# Binding a YlmC/YmxH family sporulation protein

A strand-borne phenylalanine, close to a run of hydrophobic helical residues, marks this site on the target, a YlmC/YmxH family sporulation protein from Clostridia. All structures and changes in binding described here are computed, not measured.

Target sequence: MNLNDILRIIYTVGVFILRYCHLRQKQVINLIDGARLGCISDLILDECSGRICAIAVPMPCNSFLGVFYTKQIVIPFGNIVKFGDDTVLVEVDVSLCETVK

Starting design, an 85-residue minibinder: SSPAAEAAAAYRKLKSQLTTLKEFLESNKGKSDEADEALAIVKDLLADVDAYGEEDPNFDQEKILTKDGSGMNLILLLQKVIARQ

Binder helix 1 lies against target M1, I6 and I9, helix 3 meets target F16 and Y20, and helix 4 runs from target F83 to target L3 and L7. Residues belong to the binder unless labelled as the target's. Each variant is built on and compared with the baseline, the best design so far.

## The target's helical face

The first variant combines L21I and E62F. L21 rests on target I6 and I9, and E62 on target F16 and Y20. The pair weakens predicted binding. I21 keeps only target I9, while F62 trades target F16 for target C21. Poorer coverage of the hydrophobic face may be responsible.

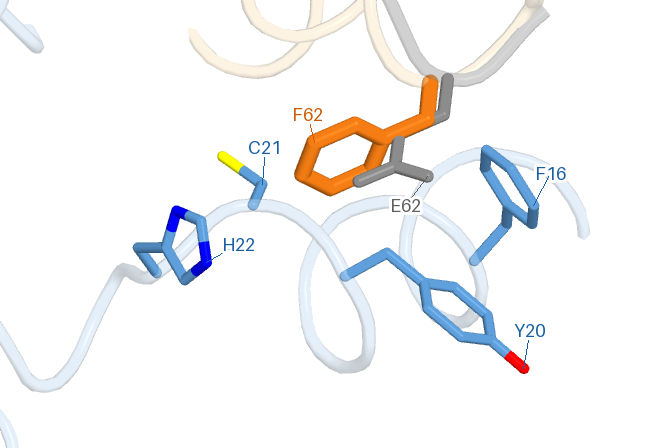
E62F beside target F16, Y20 and C21, with the old side chain gray, the new one orange and target residues blue. Throughout, dashed lines are the polar contacts of just the one model drawn; a bond that most other predictions lack is treated as absent in the text.

Q17 touches target I9, and I75 touches target I10 and V13. If Q17Y and I75M are applied, binding is expected to go down. Y17 adds target T12 and V13, but M75 shifts to target G14 and I17, and helix 3 loses contact with target V13 and F16. The longer side chains may displace neighbouring packing.

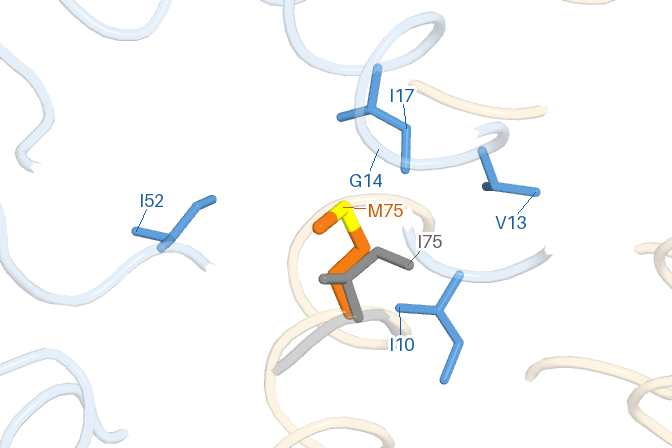
I75M among target I10, V13, G14 and I17.

Q61S shortens a residue lying on target F16, and G71S adds a side chain where glycine grazes target I17. The predicted direction of binding is downward. S71 meets target I17, but S61 hardly reaches target F16, and L76 loses target F83. Thinner packing on these aromatic rings is a plausible cause.

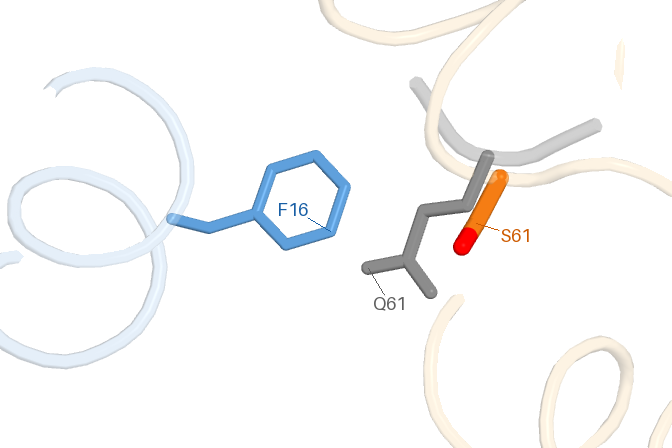
Q61S beside target F16.

## The strand edge and helix 1

M72N and N73F replace a methionine touching target I17 and F83 and an asparagine hydrogen-bonded to the target F83 backbone. With both in place, the target is predicted to be engaged far worse than by the baseline. No reliable bound arrangement emerges. Removing hydrophobic bulk and a backbone hydrogen bond together probably undermines this anchor.

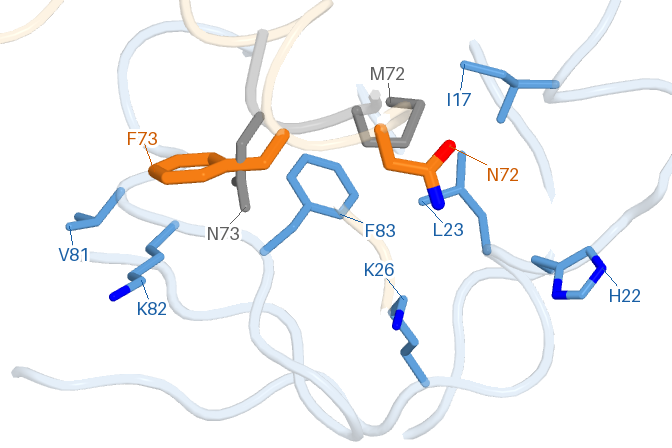
M72N and N73F near target I17, L23 and F83.

The next variant carries L76K and R84Q. L76 sits against target F77, I80 and F83, whereas R84 has no lasting contact. Compared with the baseline, the pair is predicted to enhance affinity, and both mutations are kept. K76 retains target F77 and I80, while F24 gains target L3, E62 target C21, and I75 target F77. Lysine's hydrocarbon stem may replace much of leucine's packing as the binder settles differently.

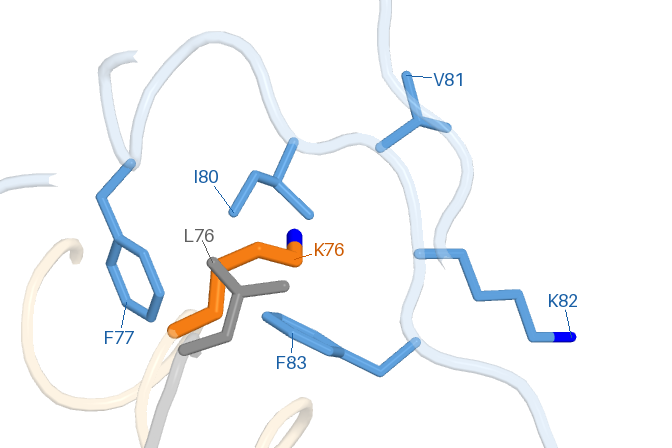
L76K beside target F77, I80 and F83.

The binder is next altered by K13Q, where lysine brushes target T12, and L25A, outside the contact surface. Its modelled grip tightens, and this variant becomes the baseline. Neither new residue steadily touches the target. K76 gains a hydrogen bond to the target I80 backbone, but other helix 4 packing is lost, so the contacts do not clearly explain the gain.

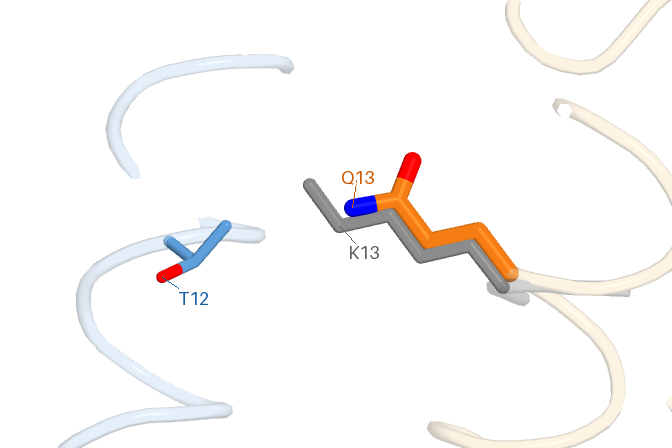
K13Q near target T12.

Q17N shortens the glutamine on target I9, and F24N removes the ring covering target M1, L3 and I6. Together they greatly weaken predicted binding. The binder's placement becomes uncertain, plausibly because a small polar amide cannot cover the target's hydrophobic N-terminal patch.

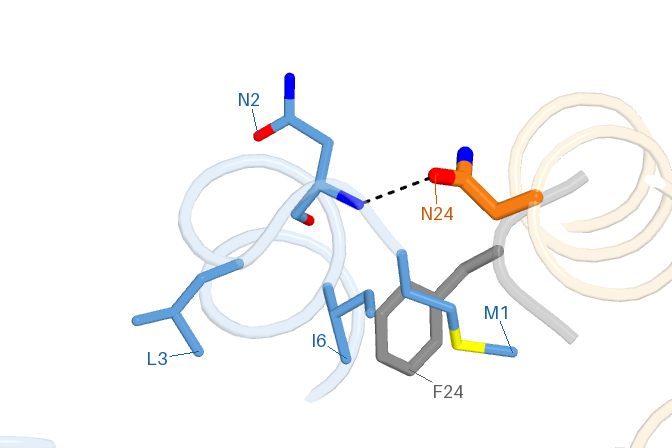
F24N near target M1, L3 and I6.

## The periphery and the flanks of target I10

L45M and S70R change residues that make no persistent target contact. With these applied, binding is expected to go up, and both carry forward. The new side chains also stay clear of the target. T66 gains target C21, while E62 loses target Y20 and L65 loses target V13, which leaves the benefit unexplained.

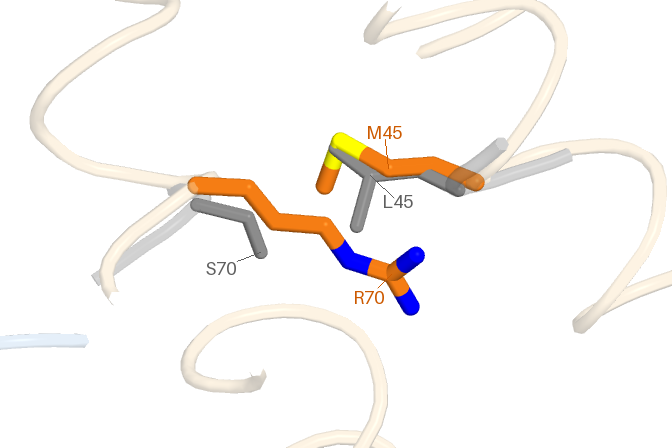
L45M and S70R, with no target residue near enough to draw.

E23W and Q79H come next. E23 skims target M1, while Q79 lies against target I10, R51 and I52 and hydrogen-bonds to the target I52 backbone. Predicted binding moves downward. W23 finds no stable partner. H79 keeps the hydrogen bond but exchanges target I10 for target F77, and K76 loses its backbone bond. A rigid ring may fit here less well than a flexible amide.

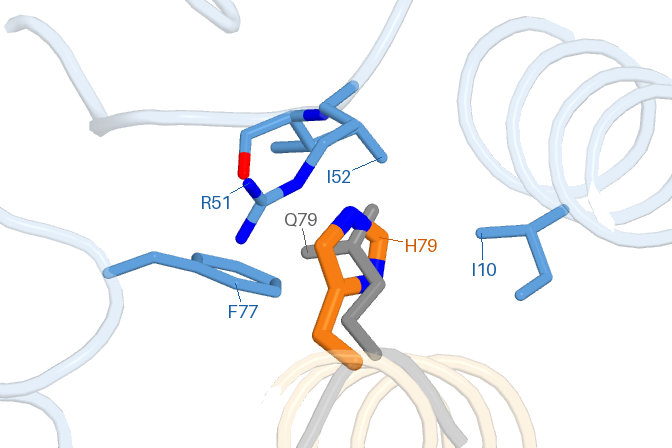
Q79H among target I10, R51, I52 and F77.

T20I changes a contact with target I9, and F24M replaces the ring on target M1, L3 and I6. This variant engages the target far worse than the baseline in the prediction. I20 adds target M1, but M24 holds only target I6. Hydrophobicity alone may be insufficient at position 24 without phenylalanine's broad face.

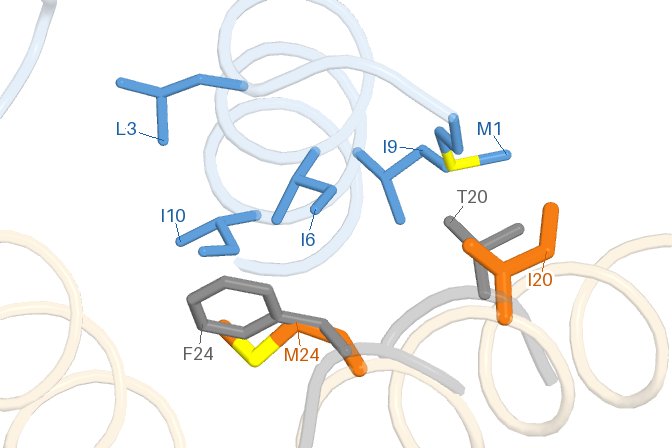
F24M and T20I beside target M1, L3, I6 and I9.

N73E and Q79I replace the amides bonded to the backbones of target F83 and I52, respectively. They are predicted to reduce affinity sharply. E73 keeps its bond but loses its packing, I79 cannot form a side-chain hydrogen bond, and D68 loses its bond to target D85. The missing bonds probably matter, as may the added negative charge near target D85.

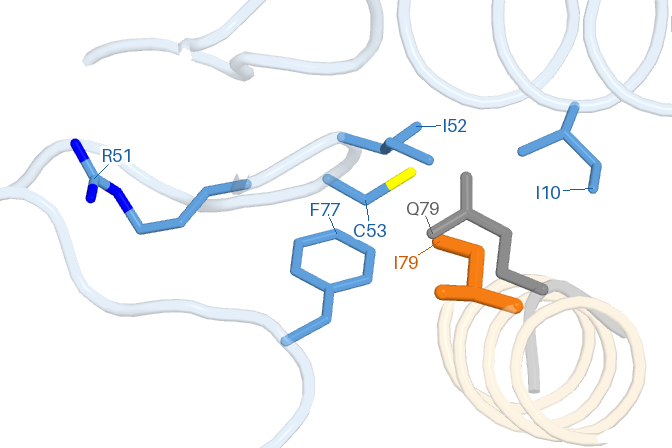
Q79I among target I10, I52, C53 and F77.

## The rim at target C21 and the helix 1 and 4 contacts

E62 touches target C21 and hydrogen-bonds to target H22, while G71 lies just within reach of target I17. When the binder is altered by E62K and G71R, its predicted grip loosens greatly. The complex cannot be modelled with confidence. Charge reversal may disrupt the histidine contact, or arginine may crowd the space beside it on helix 4.

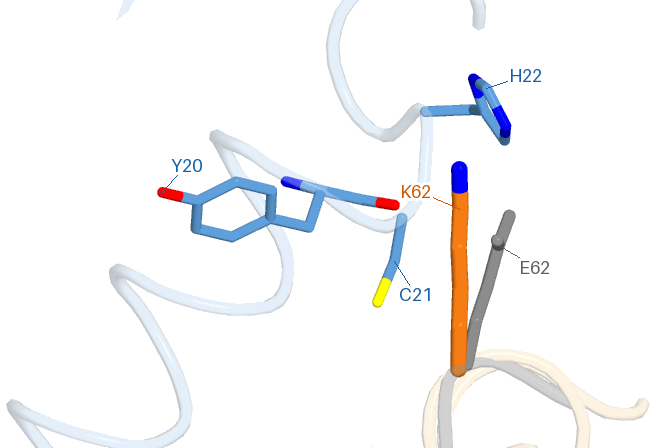
E62K near target Y20, C21 and H22, with the variant laid onto the earlier design's pose.

F24E puts a charge in place of the ring on target M1, L3 and I6, and K76R enlarges the lysine on target F77 and I80. The combination weakens predicted binding. R76 adds target V81 and F83 and moves its hydrogen bond to the target V81 backbone, but E24 keeps only target I6. Uncovering the hydrophobic patch likely outweighs anything arginine offers.

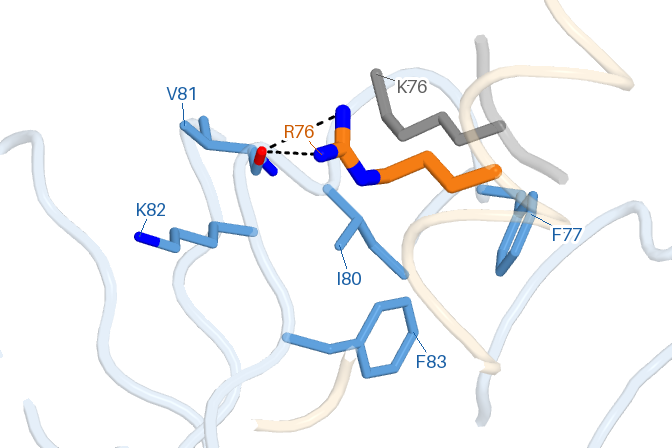
K76R along target F77, I80, V81 and F83.

L21K and F24W change neighbours that together cover target M1, L3, I6 and I9. If both are applied, binding is expected to fall steeply. No dependable docking results. Burying a lysine or accommodating a larger ring could each be costly.

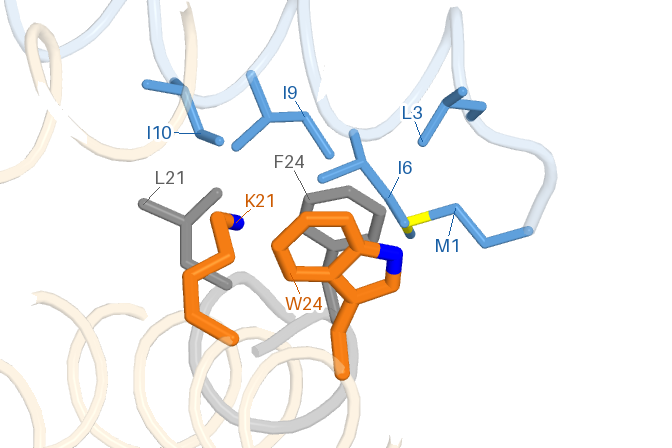
L21K and F24W near target M1, L3, I6 and I9.

E62Y and Q79M replace the hydrogen-bond partners of target H22 and the target I52 backbone. The predicted direction is sharply downward. Y62 lies on target F16 and Y20, and M79 on target L7, I10, R51 and I52, but neither bond survives. Extra nonpolar contact seems a poor substitute.

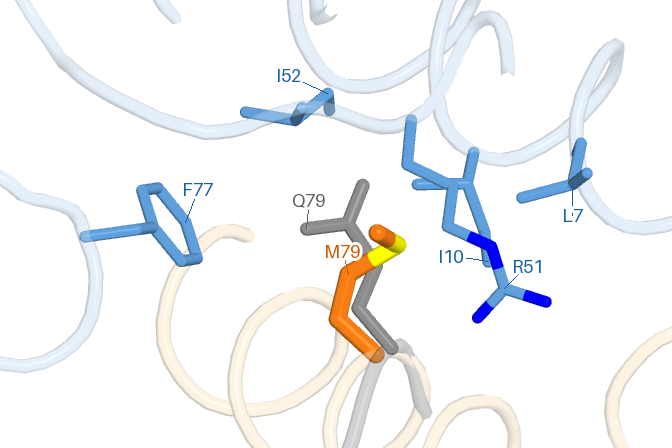
Q79M among target L7, I10, R51 and I52.

L21M changes the leucine on target I6 and I9, and E23D shortens the glutamate skimming target M1. With these in place, the target is predicted to be engaged better than by the baseline, and both are kept. M21 reaches target I9, I10 and V13, Q17 gains target V13, and L78 gains target I10. D23 remains marginal, which suggests that flexible methionine supplies the benefit, though no variant isolates it.

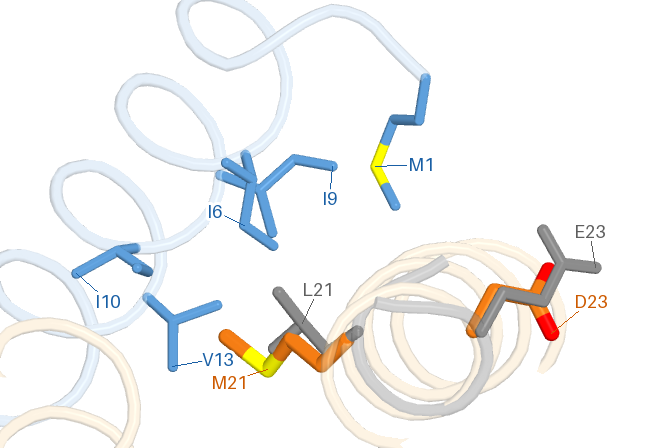
L21M and E23D near target M1, I9, I10 and V13.

## The whole interface

This last variant is the best overall. It carries K13Q, L21M, E23D, L25A, L45M, S70R, L76K and R84Q, has a confidently modelled interface, and is predicted to bind far better than the starting design.

Final sequence: SSPAAEAAAAYRQLKSQLTTMKDFAESNKGKSDEADEALAIVKDMLADVDAYGEEDPNFDQEKILTKDGRGMNLIKLLQKVIAQQ

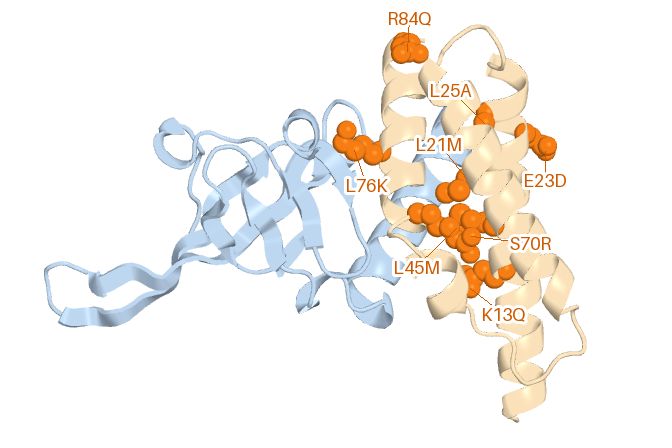
The final complex, with the target pale blue, the binder pale orange and side chains that differ from the start as orange spheres.

The predictions favor hydrophobic coverage of the target's helical face: F24 over target M1, L3 and I6, M21 and I75 around target I10 and V13, and M72 between target I17 and F83. Along the strands, they favor polar side chains that both pack and hydrogen-bond to backbone, namely N73 at target F83, K76 at target I80 and Q79 at target I52. At the rim, glutamate at position 62 and glycine at 71 remain preferred.

They disfavor replacing F24 or Q79, placing isoleucine or lysine at position 21, and trading hydrogen bonds for hydrophobic bulk. Because every variant pairs its mutations, each of these single-position preferences is an inference.